# Editing a minibinder against a DUF177 domain-containing protein

A helical phenylalanine, with a methionine beside it, marks the binding site on the target, a DUF177 domain-containing protein from Bacillota. All structures here are computed, and every change in binding is a prediction rather than a measurement.

Target sequence: MRLYISDLKKEEGKFFPFNGSIKLEINNGKNAVLDVKLQAAYTANRVLVKGEWQVDLEGGCSRCLEKSTYRLKENFYEEFIHLKGPAEMKEFDRGLELEKGEKFVFKGELLDLTEYFRQSFFMSQPLKILCQNDCQGLCPVCGVNKNREQCQCVQESVNPRWDVLEKMRGNL

Starting binder: SRRRRRRRRRIERTLRGFERRFLKVQTARVRKENGGRPPTAEQMAEIIEHLRKMRALLEKHLQ

The predicted pose of the binder on its target:
């Protein structure tokens, strides 16, 4: 999504709406399509951007490994500092102000938000995905999907009755 | 070259900022899931491994 600074400067401080889909390359030929709704304003030598994005994805369930679909939604409010001259760009390049390294910056008359959305997408990826909230996972002994099948394998438990199985192991 | 060193510094700064934001976001999510308690050592190791994977993808894209 590209924001032209001249358009934002038509009325400084006013938020203008921008909506669209953004195709992100995320992994060797794999793409995600983010649906974005945002507002942007130019003020005090920066662009303020607020809105939300969402995406539908596929991945493997963290417990049973079944193919699953999931949706990510994120709200955002960000500042993009407009670097206007060579002196500001040199200072930024030297890293003399580490706090600027934690902020987004751009130069010229075009702010391209693609890299921001790529970072936001990677930050929002869940640690684990479940096919269902109560997924039973795989049997740690035989590997069957406990949501579909039952097995006679013994599971690890804090239940004292499982100590009988430890005695059986000792008899072998 | 001077140009190549400048590019490396920009990439490194971007990755550092990403790491800080990533850790802030992910630890906050895990803390919420834990009823306000901080991530356990195991949860923290999972966050760090997740960060390494996501950082590698981002670094590859930045060059």
């Amino acid at each position: 999504m590209r924001l032209y600074i001249s358009d934002l400067k038509k009325e400084e401080g006013k938020f203008f709406p921008f909506n669209g889909s953004i195709k992100l390359e995320i992994n060797n030929g794999k793409n995600a399509v983010l649906d974005v709704k945002l507002q942007a304003a130019y003020t005090a030598n920066r662009v303020l951007v607020k809105g939300e994005w969402q995406v539908d994805l596929e991945g493997g369930c963290s417990r049973c490994l079944e193919k699953s679909t999931y949706r990510l939604k994120e709200n955002f409010y960000e500042e993009f500092i407009h670097l206007k001259g060579p002196a500001e760009m040199k200072e930024f390049d030297r890293g003399l102000e580490l706090e600027k390294g934690e902020k987004f910056v751009f130069k010229g008359e075009l702010l391209d938000l693609t890299e921001y959305f790529r970072q936001s997408f990677f930050m929002s990826q869940p640690l684990k995905i479940l096919c269902q909230n109560d997924c039973q996972g795989l049997c740690p002994v035989c590997g069957v999907n406990k949501n579909r099948e039952q097995c006679q394998c013994v599971q690890e438990s804090v239940n004292p009755r499982w100590d009988v199985l430890e005695k059986m192991r000792g008899n072998l | 070259s001077r140009r190549r060193r400048r590019r490396r510094r920009r990439i490194e700064r971007t990755l550092r900022g990403f790491e800080r934001r990533f850790l802030k976001v992910q630890t906050a999510r895990v803390r919420k899931e834990n009823g306000g308690r901080p991530p356990t050592a195991e949860q923290m190791a999972e966050i760090i491994e997740h960060l390494r994977k996501m950082r590698a993808l981002l670094e590859k894209h930045l060059q």

The 63-residue binder lays two helices against this pair, target Phe122 and Met123. Each new design is made from, and compared with, the best design so far.

## His61Phe

In binder helix 2, His61 hydrogen-bonds to target Glu115 and Arg118. Following His61Phe, the design is predicted to bind more strongly, and the edit is kept. The new ring lies against target Glu25, Ile26, Arg118 and Phe122, suggesting that nonpolar packing here outweighs the lost hydrogen bonds.

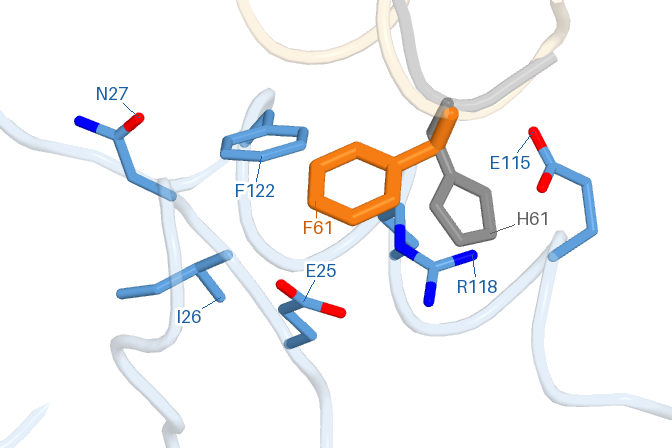
His61Phe, with the old side chain gray, the new one orange, and target residues including Glu25, Arg118 and Phe122 blue. Dashes in these pictures mark polar contacts in a single prediction; the text counts only contacts that most of the models share.

## Arg6Ala

Arg6, early in binder helix 1, only grazes target Asp93. The binder bearing Arg6Ala is predicted to engage the target about as tightly as the best design so far, and is set aside. Alanine touches target Arg94, while binder Arg10 trades its salt bridge to target Asp93 for a backbone hydrogen bond, so gains and losses may cancel.

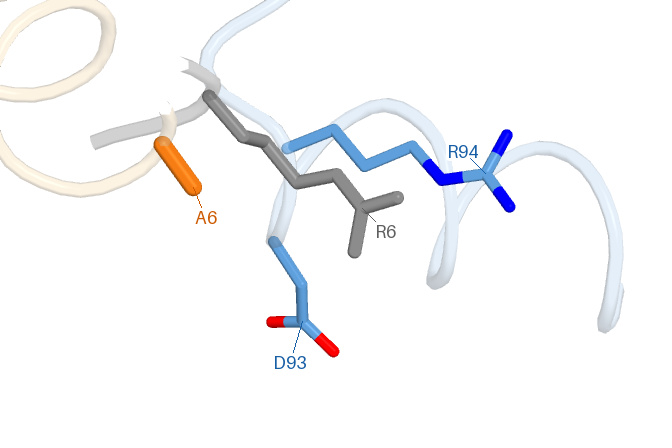
Arg6Ala beside target Asp93 and Arg94.

## Phe22Tyr

Binder Phe22, in helix 1, rests on target Met123. In this design, Phe22Tyr reduces predicted binding and is dropped. Tyrosine still meets the methionine, but binder Val25, Gln26 and Arg29 lose contacts along target residues 123–125. Accommodating the hydroxyl probably disturbs these neighbors.

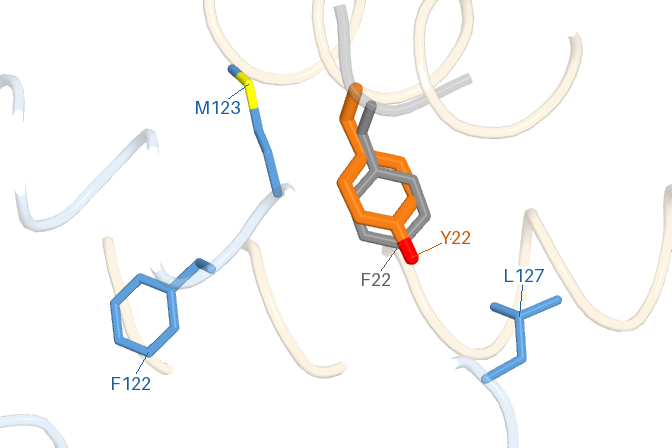
Phe22Tyr with target Phe122, Met123 and Leu127.

## Arg10Tyr

Binder Arg10 forms a salt bridge with target Asp93. The computed consequence of Arg10Tyr is roughly preserved binding, and the edit is not kept. Tyrosine finds no stable partner, which suggests that the salt bridge contributes little.

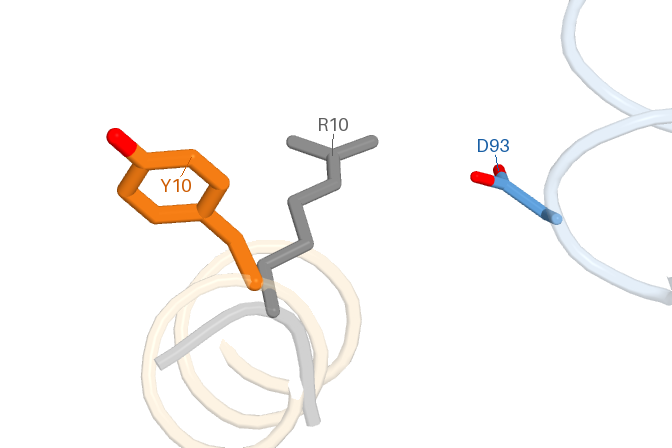
Arg10Tyr near target Asp93.

## Gln26Arg

Gln26, in binder helix 1, hydrogen-bonds to the backbone of target Met123 and Gln125. With Gln26Arg, the binder is expected to bind less tightly, so glutamine stays. Arginine makes the same bonds, but binder Arg29 parts from target Ser124, and binder Glu46 from target Lys128. The longer, charged side chain may unsettle its surroundings.

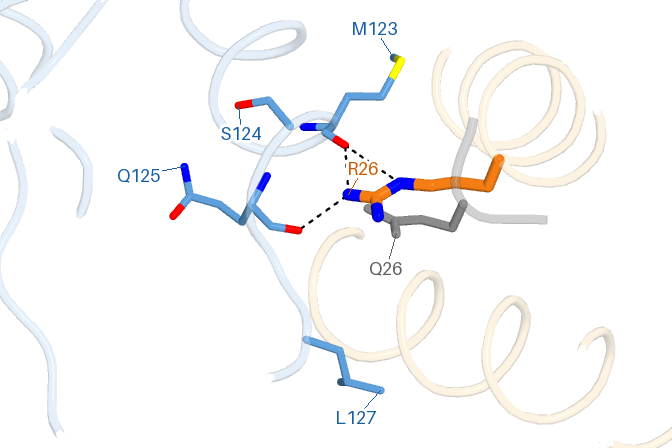
Gln26Arg with target Met123, Ser124 and Gln125.

## Leu57Val

Binder Leu57, in helix 2, touches target Asn27 and Phe122. Leu57Val is predicted to be unfavorable for binding and is discarded. Valine retains only the phenylalanine contact, apparently being too short to span both residues.

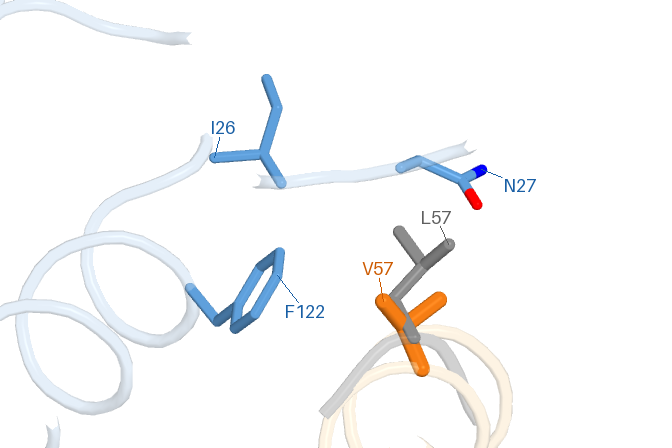
Leu57Val with target Ile26, Asn27 and Phe122.

## Arg6Ala, Val25Phe and His50Leu

Binder Arg6 brushes target Asp93, and binder Val25 touches target Met123. In helix 2, His50 lies along target loop residues 125–127, hydrogen-bonding to the Gln125 backbone. Following Arg6Ala, Val25Phe and His50Leu, the design is predicted to bind more strongly, and all three edits are carried forward.

Ala6 meets target Arg94, Phe25 covers target Glu74, Met123 and Ser124, and Leu50 sits against target Gln125 and Leu127. Since Arg6Ala alone changes little, the gain plausibly comes from nonpolar packing at binder position 25, 50 or both.

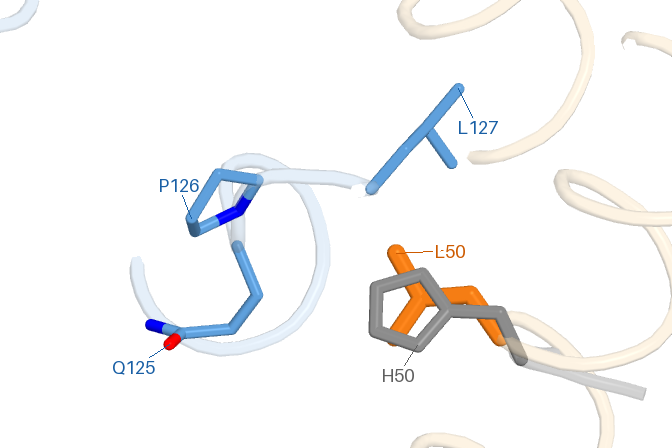
His50Leu beside target Gln125, Pro126 and Leu127.

## Arg29Ala, Met54His and Leu58Lys

Binder Arg29 pairs with target Glu74 and bonds to the Ser124 backbone, while binder Met54 and Leu58 both touch target Phe122. The binder bearing Arg29Ala, Met54His and Leu58Lys is predicted to engage the target far less tightly, and is discarded. It cannot be placed reliably, so its contacts are unknown. Polar groups beside the target's phenylalanine are a plausible cause, though no edit is isolated.

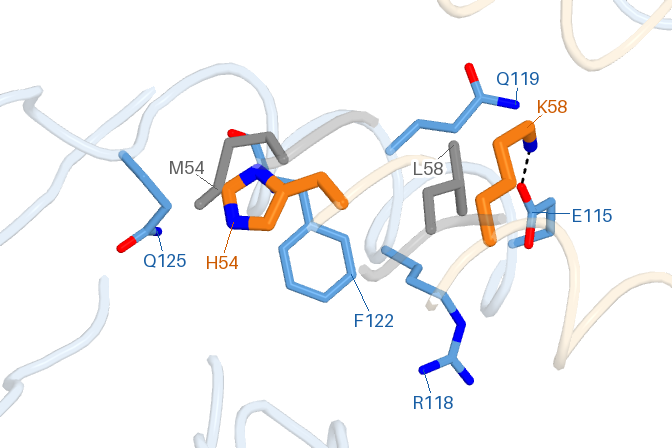
Met54His and Leu58Lys with target Gln119, Phe122 and Gln125.

## Arg10Trp, Phe22Met and Leu50Arg

Binder Arg10 contacts target Asp93 and Gly95, Phe22 meets target Met123, and Leu50 meets target Gln125 and Leu127. In this design, Arg10Trp, Phe22Met and Leu50Arg sharply reduce predicted binding, and none is kept. Trp10 has no lasting contact, Met22 stays on target Met123, and Arg50 bonds to the target Pro126 backbone while touching Leu127. Losing a ring at position 22 and placing a charge against leucine may both cost, but the three effects cannot be separated.

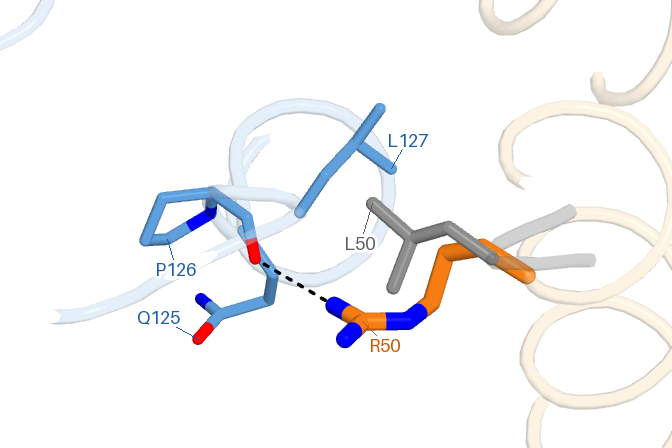
Leu50Arg beside target Gln125, Pro126 and Leu127.

## Phe18Leu

Phe18, in binder helix 1, nestles among target Gln119, Phe122 and Met123. The predicted consequence of Phe18Leu is greatly weakened binding, so phenylalanine stays. Leucine misses target Phe122, and binder Ala6 and Arg9 lose their hold on target Arg94 and Gly95. The ring seems to fill the hydrophobic patch and help seat the helix.

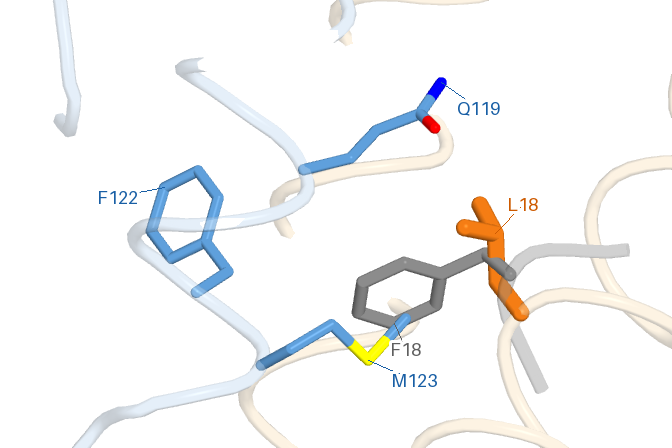
Phe18Leu with target Gln119, Phe122 and Met123.

## Phe25Val, Ile47Lys and Leu58Ile

Binder Phe25 covers target Glu74, Met123 and Ser124, Ile47 touches target Leu127, and Leu58 touches target Gln119 and Phe122. With Phe25Val, Ile47Lys and Leu58Ile, the binder is expected to bind much less tightly, and the edits are dropped. Val25 loses steady contact, Lys47 still meets target Leu127, and Ile58 keeps only target Phe122. Binder Gln26, Arg29 and Glu46 also lose polar contacts. Thinner packing may be responsible, though no single edit can be blamed.

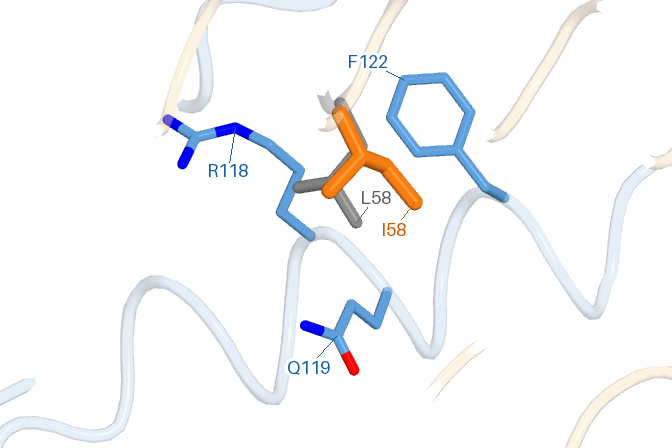
Leu58Ile with target Arg118, Gln119 and Phe122.

## Arg13Gln, Phe18Arg and Phe25Tyr

Binder Arg13 bonds to the backbone of target Phe92 and Leu96, while binder Phe18 and Phe25 flank target Met123. Together, Arg13Gln, Phe18Arg and Phe25Tyr are computed to be highly unfavorable and are not kept. The binder shifts: Gln13 meets target Glu97 and Lys100, Arg18 bonds to target Gly101 and Gln119, and Tyr25 bonds to target Glu74. Given the Phe18Leu result, the departure of position 18 from target Phe122 and Met123 probably contributes.

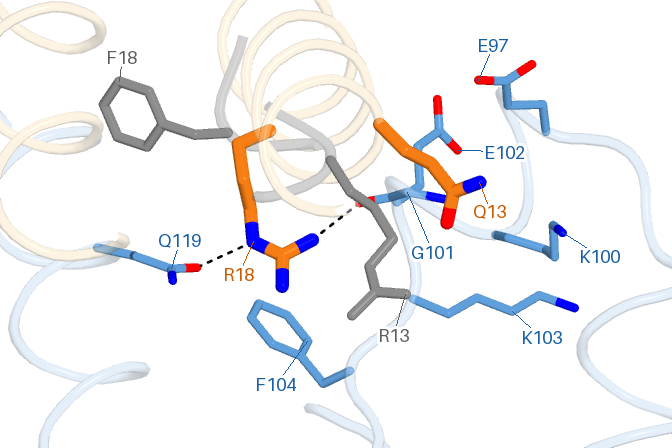
Arg13Gln and Phe18Arg with target Glu97, Lys100, Gly101 and Gln119.

## Arg29Ser

Binder Arg29 makes a salt bridge to target Glu74 and a hydrogen bond to the Ser124 backbone. Following Arg29Ser, the design is predicted to bind about as strongly as before, and arginine stays. Serine makes no persistent contact, so both interactions appear dispensable. This points toward Met54His or Leu58Lys as the cause of the earlier loss alongside Arg29Ala.

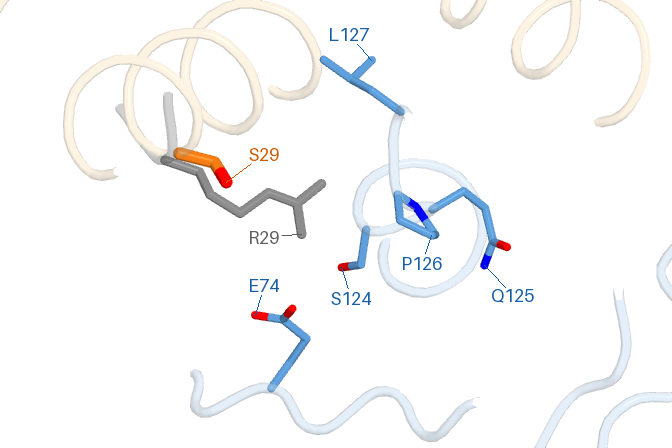
Arg29Ser near target Glu74 and Ser124.

## Leu58Met

Binder Leu58 lies against target Gln119 and Phe122. The binder bearing Leu58Met is expected to engage the target about as tightly as the best design so far, which is retained. Methionine keeps both contacts and adds target Arg118, apparently serving as an equivalent nonpolar filler.

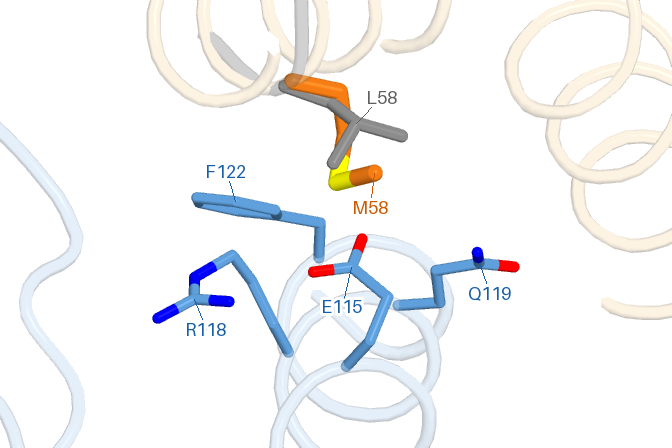
Leu58Met with target Arg118, Gln119 and Phe122.

## Glu42Thr

Glu42, in binder helix 2, has no stable target partner. In this design, Glu42Thr leaves predicted binding essentially unaltered and is not adopted. Threonine also finds no partner, as befits a position outside the interface.

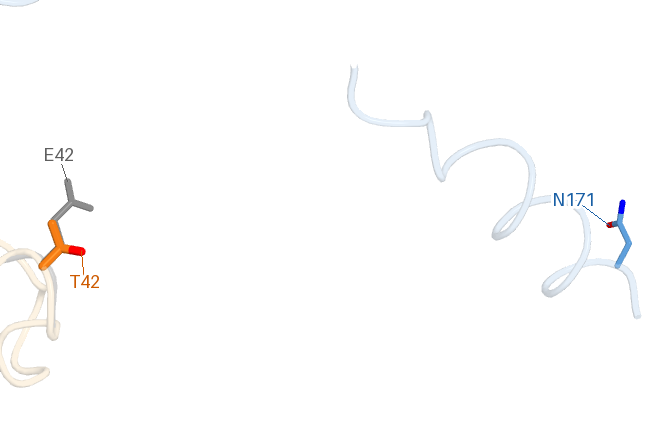
Glu42Thr shown with target Asn171.

## Gln26Phe

Binder Gln26 still bonds to the backbone of target Met123 and Gln125. The computed consequence of Gln26Phe is far weaker binding, and the edit is dropped. No dependable placement of the binder emerges. Phenylalanine cannot make glutamine's side-chain hydrogen bonds, and its bulk may crowd the target loop.

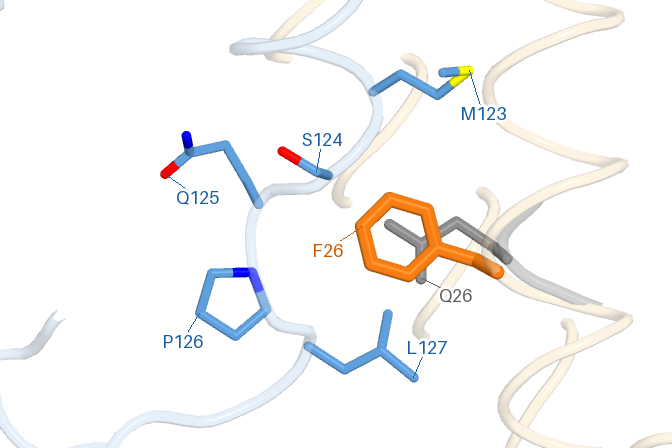
Gln26Phe laid onto the earlier design's pose, with target Met123, Ser124 and Gln125.

## Leu57Tyr

Binder Leu57 spans target Asn27 and Phe122. With Leu57Tyr, the binder is expected to bind about as tightly, and leucine stays. Tyrosine keeps both contacts and also bonds to the backbone of target Leu172. Taken with Leu57Val, this suggests that sufficient reach matters and extra size adds little.

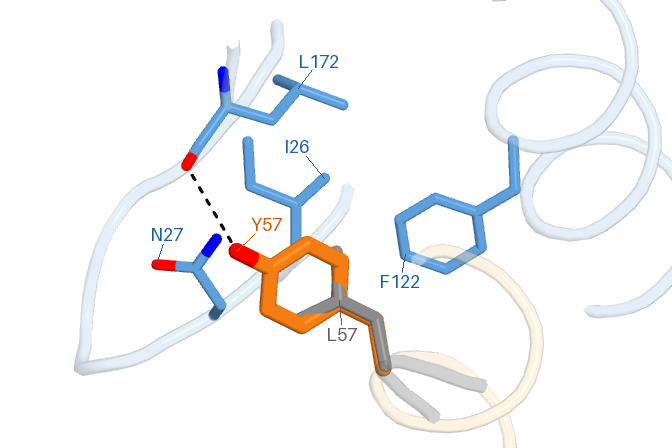
Leu57Tyr with target Asn27, Phe122 and Leu172.

## What the target wants from a binder

The best design overall carries Arg6Ala, Val25Phe, His50Leu and His61Phe. It is predicted to bind far better than the starting binder, with a confidently modelled interface.

Final sequence: SRRRRARRRRIERTLRGFERRFLKFQTARVRKENGGRPPTAEQMAEIIELLRKMRALLEKFLQ

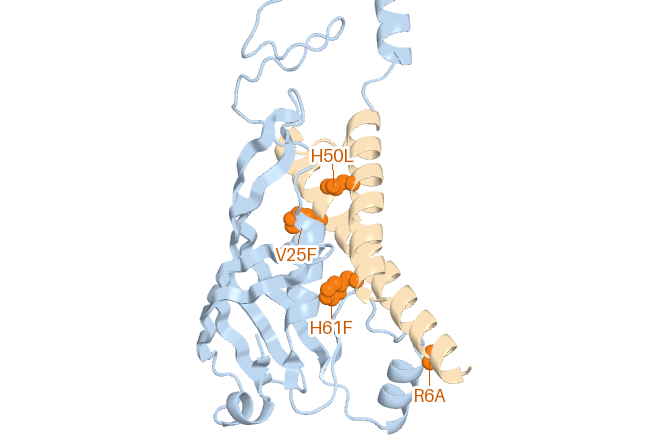
The final complex, with the target pale blue, the binder pale orange and the side chains that differ from the start as orange spheres.

The predictions favor a nonpolar face around target Phe122 and Met123. On binder helix 1, this means phenylalanine at 18 and 22 and probably at 25, with glutamine at 26 bonding to the target backbone. On helix 2, it means phenylalanine at 61, leucine or tyrosine at 57, and leucine or methionine at 58. Nonpolar residues at binder positions 47, 50 and 54 also seem preferred, though that evidence comes only from combined edits.

Binder positions 6, 10, 29 and 42 tolerate the single edits tried, even where a salt bridge is lost. The predictions argue against shortening the side chain at 18 or 57, adding a hydroxyl at 22, enlarging 26 and, less certainly, bringing charge into the nonpolar face.